# Substitutions in a nanobody against a Tai4 family protein

The starting design was a 125-residue nanobody set against a helical surface of its target, a Tai4 family type VI secretion amidase immunity protein from Vibrionaceae. All structures and changes in binding described here were predicted by computation, and none was confirmed by measurement.

Target sequence: MEIRRLVGSIGITLCSLSATASPLSTQSDEQLFKNFALASCIATYYKGSDVAKDAITAMQGYREFSELPLESFFEVSYLLEKDDMASYKSKNGSIIELAYCVDFSNSDGVKKLYAKAKSEL

Starting nanobody: QVQLVESGGGSVQAGGSLRLSCAASGQTESIMVWGWFRQAPGKEREGVAALWVPFGLTYYADSVKGRFTVSLDNAKNTVYLQMNSLKPEDTALYYCAARSRKSEPKKLRDLFNYWGQGTQVTVSA

Here is the predicted structure of the unmutated complex.
Amino acid sequence: MEIRRLVGSIGITLCSLSATASPLSTQSDEQLFKNFALASCIATYYKGSDVAKDAITAMQGYREFSELPLESFFEVSYLLEKDDMASYKSKNGSIIELAYCVDFSNSDGVKKLYAKAKSEL
Amino acid sequence: QVQLVESGGGSVQAGGSLRLSCAASGQTESIMVWGWFRQAPGKEREGVAALWVPFGLTYYADSVKGRFTVSLDNAKNTVYLQMNSLKPEDTALYYCAARSRKSEPKKLRDLFNYWGQGTQVTVSA
Repeated sequence: MEIRRLVGSIGITLCSLSATASPLSTQSDEQLFKNFALASCIATYYKGSDVAKDAITAMQGYREFSELPLESFFEVSYLLEKDDMASYKSKNGSIIELAYCVDFSNSDGVKKLYAKAKSEL
Repeated sequence: QVQLVESGGGSVQAGGSLRLSCAASGQTESIMVWGWFRQAPGKEREGVAALWVPFGLTYYADSVKGRFTVSLDNAKNTVYLQMNSLKPEDTALYYCAARSRKSEPKKLRDLFNYWGQGTQVTVSA
């Protein structure tokens, strides 16, 4: 997989250093993957909101800065469809989507998918 | 089961445009990812573009960014690859591929489990 990654030794002026100073370029592949999973969950369960639109944009960034196989990121949606939110109900019976999404990004499922993606580098 | 049939290939001069189509039949509601791949003579097959159905998120190989556009018509179960500003280096057999949510690949690089037969694109100088 070709991942565009700005690595040091680019001979550019200070005016162009902003392209190499992206906050995402300093995150590990594991952190990028977990953040992609969080953003995917938000985009799914907050569909139609401004925050979901931002989450989709964030997903693209987390994927683009990662060295992991592109295919691993597509599998996050499959993992979300198989997961169970029932235990995240509030006292009123509503699902607490944010609590679920934070825990999903740290779930064993996401950890296993990351490990599989890492092993295929 | 999903079956994929490509069309729209042909010969064109450099700078020209072509639009490839890939019609799916069968259990098409299970498709999560559409992909376009190409294979030039003597080269390995390479990914060109992909479309992730849940969000409409697209991916393009660096060699085609800004020239190729993938799009989906869900009503027709058809994905398209609009190819503009074609170069001789784009000459290849182009394949449509799909990832179904009903399968779990043993290896992530084998993600796409349905493939078309391919359509030839030839770009002359």

Residues are numbered sequentially along each chain, not by an antibody scheme. In CDR1, M32 lay against the target's S77 and Y78, and V33 against its F74. CDR2 placed W52, F55, L57 and Y59 across a largely nonpolar patch that included target residues I56, M59, L70 and F74. In CDR3, R99 and R101 formed salt bridges with the target's E75 and E81, L108 sat by its K116, A117 and E120, and L111 covered its E71, F74 and E75.

Candidate 1. When K107->S was introduced into CDR3, predicted binding held steady. Lysine and serine alike only grazed the target's K116 and E120, suggesting that this side chain contributed little. Binder P105 lost a backbone hydrogen bond to K116, and the starting design was retained.

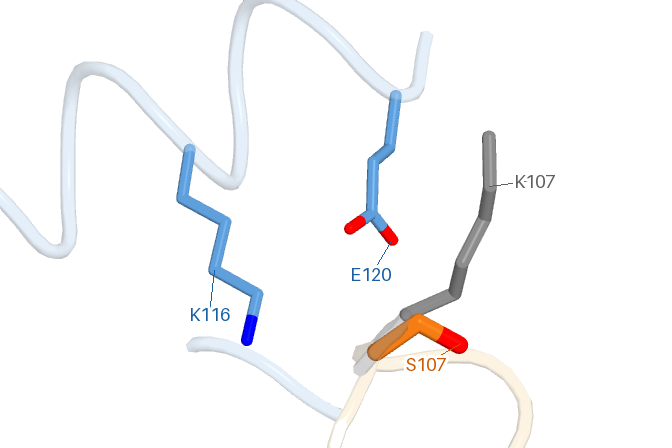
K107->S near target K116 and E120, with the old side chain in gray, the new one in orange and target residues in blue. In every panel, a dashed line is a polar contact in that particular model; a bond that most other predictions lack is treated as absent in the text.

Candidate 2. The substitution F55->D in CDR2 was predicted to underperform the starting design. The phenylalanine had rested on the target's A43, I56 and M59, and the variant could not be placed reliably. A small charged group is probably a poor partner for those nonpolar side chains.

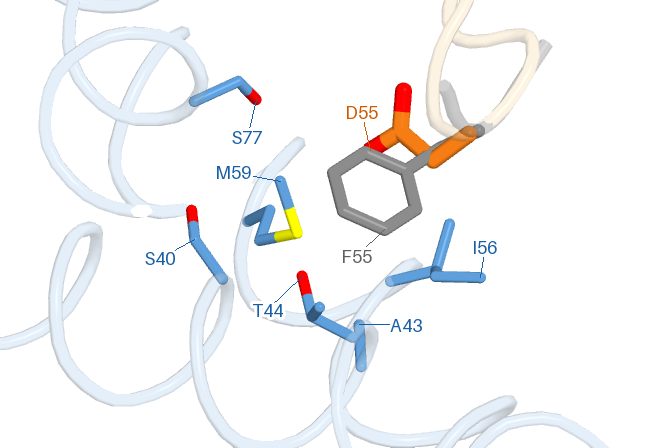
F55->D laid onto the earlier pose, near target A43, I56 and M59.

Candidate 3. Carrying F55->G, the nanobody was expected to bind worse than the starting design, again with an uncertain pose. Glycine adds no charge, so losing the ring's contact with the target's A43, I56 and M59 could explain both results. F55 stayed.

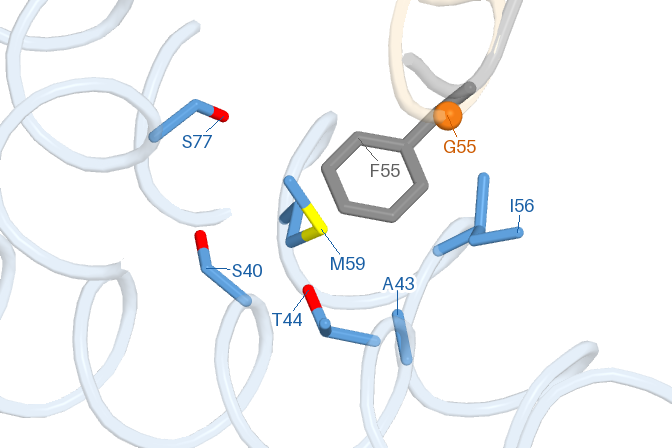
F55->G overlaid on the earlier pose, beside target A43, I56 and M59.

Candidate 4. With L57->E/Y59->K/L111->N, the nanobody underperformed the starting design in the prediction, and no dependable pose emerged. L57 had touched the target's Q60, Y59 its R63 and L70, and L111 its E71, F74 and E75. Charged or polar replacements may have weakened this packing, but their separate effects were unknown. None was kept.

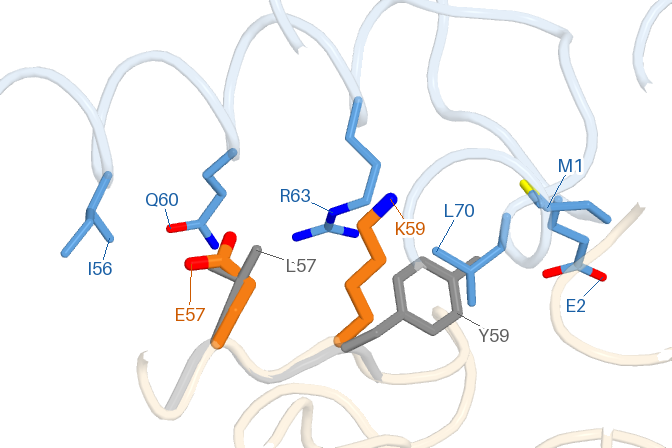
L57->E and Y59->K laid onto the earlier pose, near target Q60, R63 and L70.

Candidate 5. When L57->F was introduced into CDR2, predicted binding improved. Leucine had reached only the target's Q60, while the larger ring also met I56, plausibly covering more nonpolar surface. The pose shifted: binder Y59 gained contact with target F74, A50 lost it, and W52 gave up a hydrogen bond to target S77. This became the best design so far.

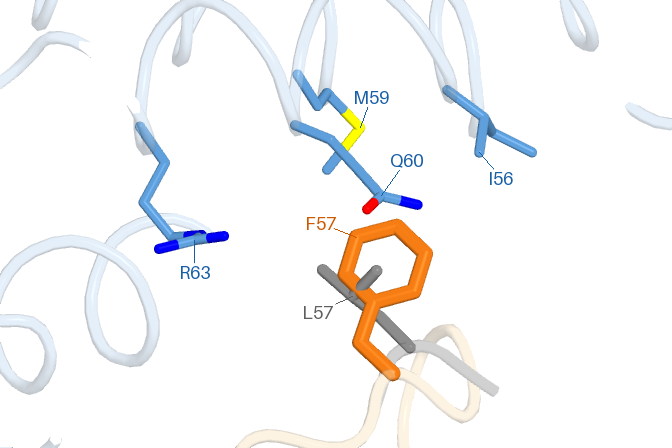
L57->F with target I56, M59, Q60 and R63.

Candidate 6. The set V33->T/L108->V/L111->E was predicted to fall far behind the best design so far and was discarded. Its pose was unresolved. V33 and L111 had both contacted the target's F74, and L108 had spanned its E71, S72, K116, A117 and E120. A shorter side chain at 108, or a glutamate facing the target's E71 and E75, could each have contributed.

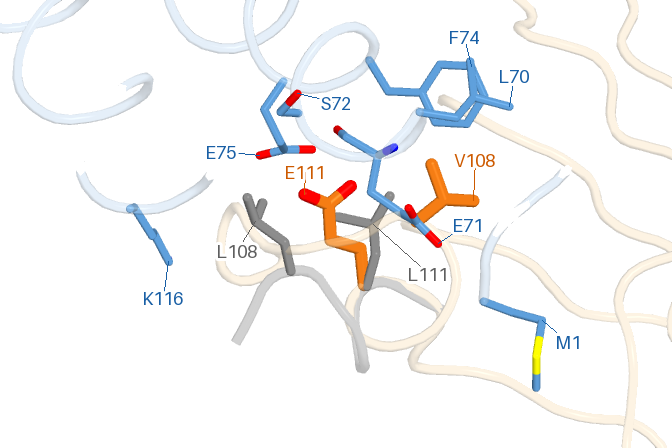
L108->V and L111->E overlaid on the earlier pose, near target E71, F74, E75 and K116.

Candidate 7. Carrying P105->Q/K106->D/L108->T in CDR3, the nanobody was expected to bind far worse, and the set was dropped. P105 and K106 had made backbone hydrogen bonds to the target's K116, next to L108's broad contact. With no reliable pose, it was unclear whether the loop had changed shape or threonine simply offered too little packing.

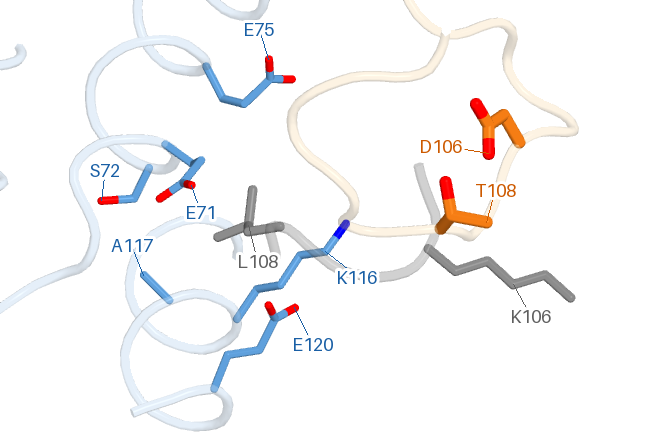
L108->T and K106->D laid onto the earlier pose, near target K116, A117 and E120.

Candidate 8. Assessed alone, L108->A left the nanobody far below the best design so far in predicted binding, with no trustworthy pose. Alanine can still make backbone hydrogen bonds like the one to the target's E120, so the likely loss was leucine's bulk between the target's S72 and A117. L108 was retained.

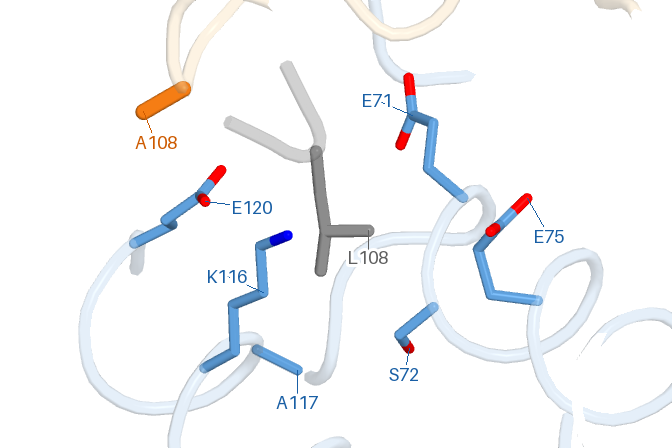
L108->A overlaid on the earlier pose, among target S72, K116, A117 and E120.

Candidate 9. When P54->Q was introduced into CDR2, computed binding improved. Proline had only brushed the target's S77, whereas glutamine hydrogen-bonded to both T44 and S77. Its amide seemed well suited to these hydroxyl-bearing residues. Although binder W52 lost contact with target M59, this became the best design so far.

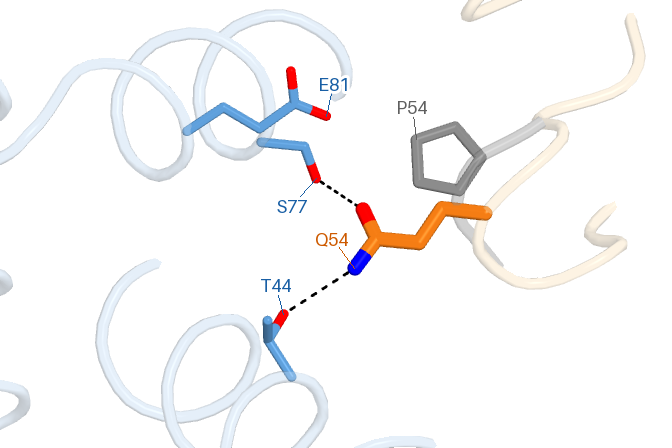
P54->Q with target T44, S77 and E81.

Candidate 10. The set F57->L/P105->S/L108->R was predicted to underperform the best design so far by a wide margin. L57 lost the target's I56, and S105 made no lasting contact where proline had grazed K116. R108 formed a salt bridge with target E120 but gave up the rest of leucine's packing. The pose moved, breaking binder Q54's bond to target T44 and R99's bridge to E75. The new charge pair apparently could not offset these losses, and the set was dropped.

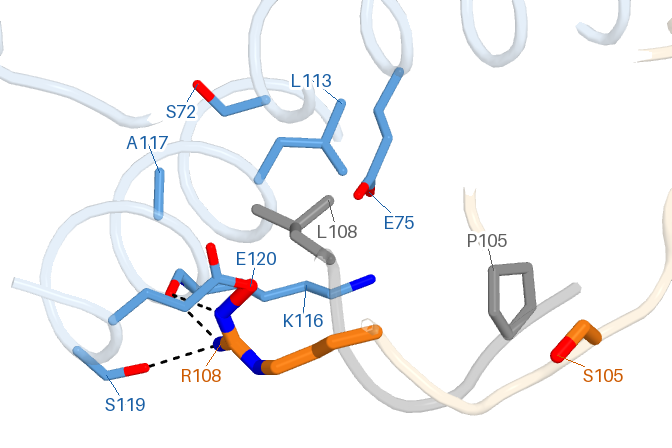
L108->R and P105->S near target S72, K116, A117 and E120.

Candidate 11. Carrying W52->L/P105->V/F112->Y, the nanobody was expected to bind better, and all three were carried forward. Tryptophan had touched the target's F36, F73, F74 and S77, while leucine touched only F74, which binder A50 also regained. V105 made a backbone hydrogen bond to target K116, and Y112, like the phenylalanine before it, scarcely reached F74. These contacts did not clearly explain the gain, and no single substitution could be credited.

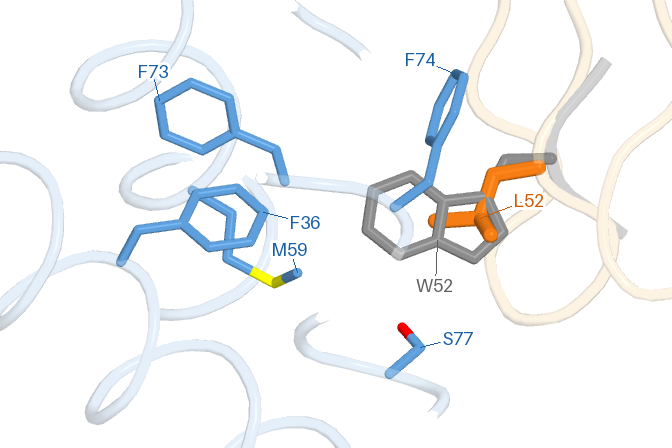
W52->L with target F36, M59, F73, F74 and S77.

Candidate 12. Assessed alone, L111->N in CDR3 fell far short of the best design so far in predicted binding. Asparagine kept contact with the target's E71 and hydrogen-bonded to E75, but no longer packed against F74 or E75. Binder V105 also lost its bond to target K116. A polar contact seemed a poor exchange for leucine's nonpolar cover, so L111 stayed.

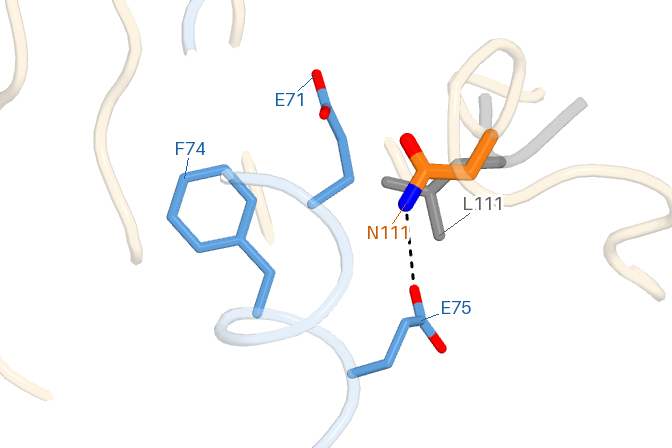
L111->N with target E71, F74 and E75.

Candidate 13. When L111->P was introduced, predicted binding declined, and leucine was again retained. Proline touched only the target's E71, and binder L52 lost contact with target F74. Both this and the asparagine result suggest that position 111 needs enough nonpolar reach to meet F74.

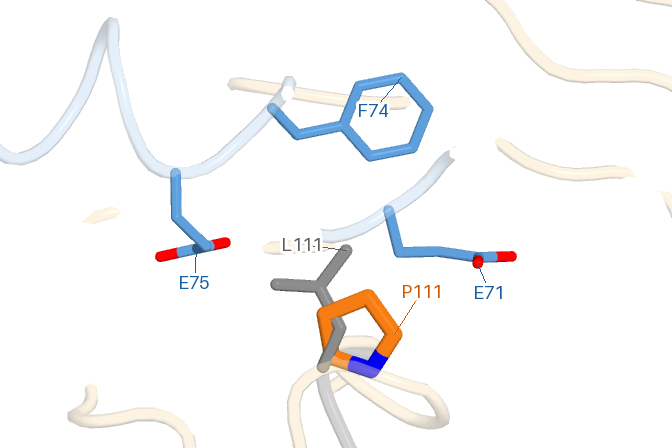
L111->P with target E71, F74 and E75.

Candidate 14. The set M32->L/F57->I/R99->K was predicted to trail the best design so far by a large margin and was not kept. I57 preserved the contacts with target I56, M59 and Q60. However, L32 left the target's S77 and Y78, and K99 lost arginine's salt bridge to E75 and its contact with Y78. Those losses are plausible causes, though neither was tested alone.

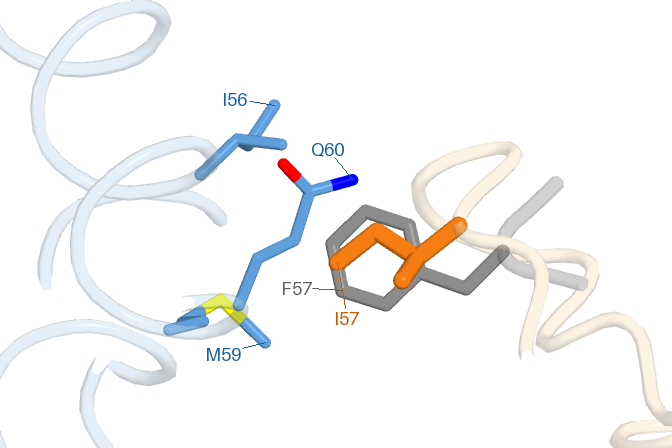
F57->I with target I56, M59 and Q60.

Candidate 15. Carrying L52->W/F57->L/K106->E, the nanobody was expected to bind worse, so the set was dropped. Tryptophan added contacts with the target's F36, M59 and S77, while L57 lost M59. Position 106 remained marginal to target K116 and E120 despite its reversed charge. Broader contact at 52 did not ensure a better design, but the cause of the decline was not isolated.

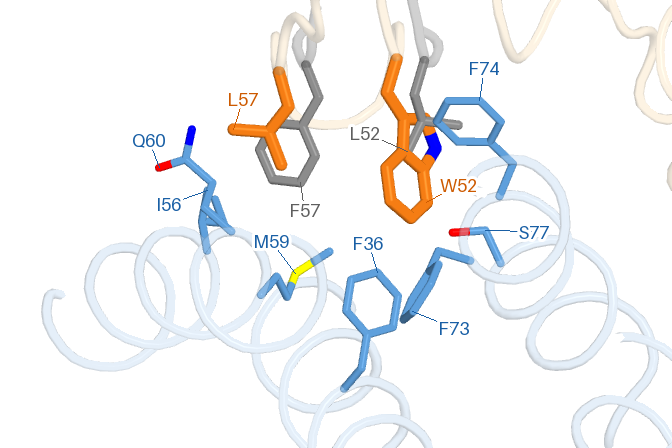
L52->W and F57->L near target F36, I56, M59, Q60 and F74.

The best design overall was candidate 11, which differed from the start by W52->L/P54->Q/L57->F/P105->V/F112->Y. It was predicted to bind far better than the starting design, with a confidently modelled interface.

Final nanobody: QVQLVESGGGSVQAGGSLRLSCAASGQTESIMVWGWFRQAPGKEREGVAALLVQFGFTYYADSVKGRFTVSLDNAKNTVYLQMNSLKPEDTALYYCAARSRKSEVKKLRDLYNYWGQGTQVTVSA

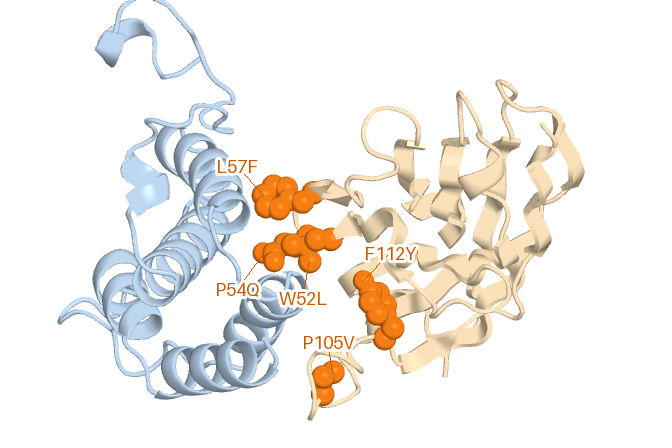
The final complex, with the target in pale blue, the binder in pale orange and side chains that differ from the start as orange spheres.

For this target, the predictions favored nonpolar packing at three sites: binder F55 and F57 over the target's A43, I56 and M59; L111 against its F74; and L108 between its S72 and A117. Glutamine at binder position 54 was favored for hydrogen bonding to target T44 and S77.

Evidence from combined substitutions was less direct. It supported keeping binder V33 and Y59 near target F74, M32 against Y78 and R99 paired with E75, along with L52, V105 and Y112 as a group. Binder position 107 tolerated serine. The predictions argued against shrinking the side chains at 55, 108 or 111, or trading their packing for a charge or a single polar contact.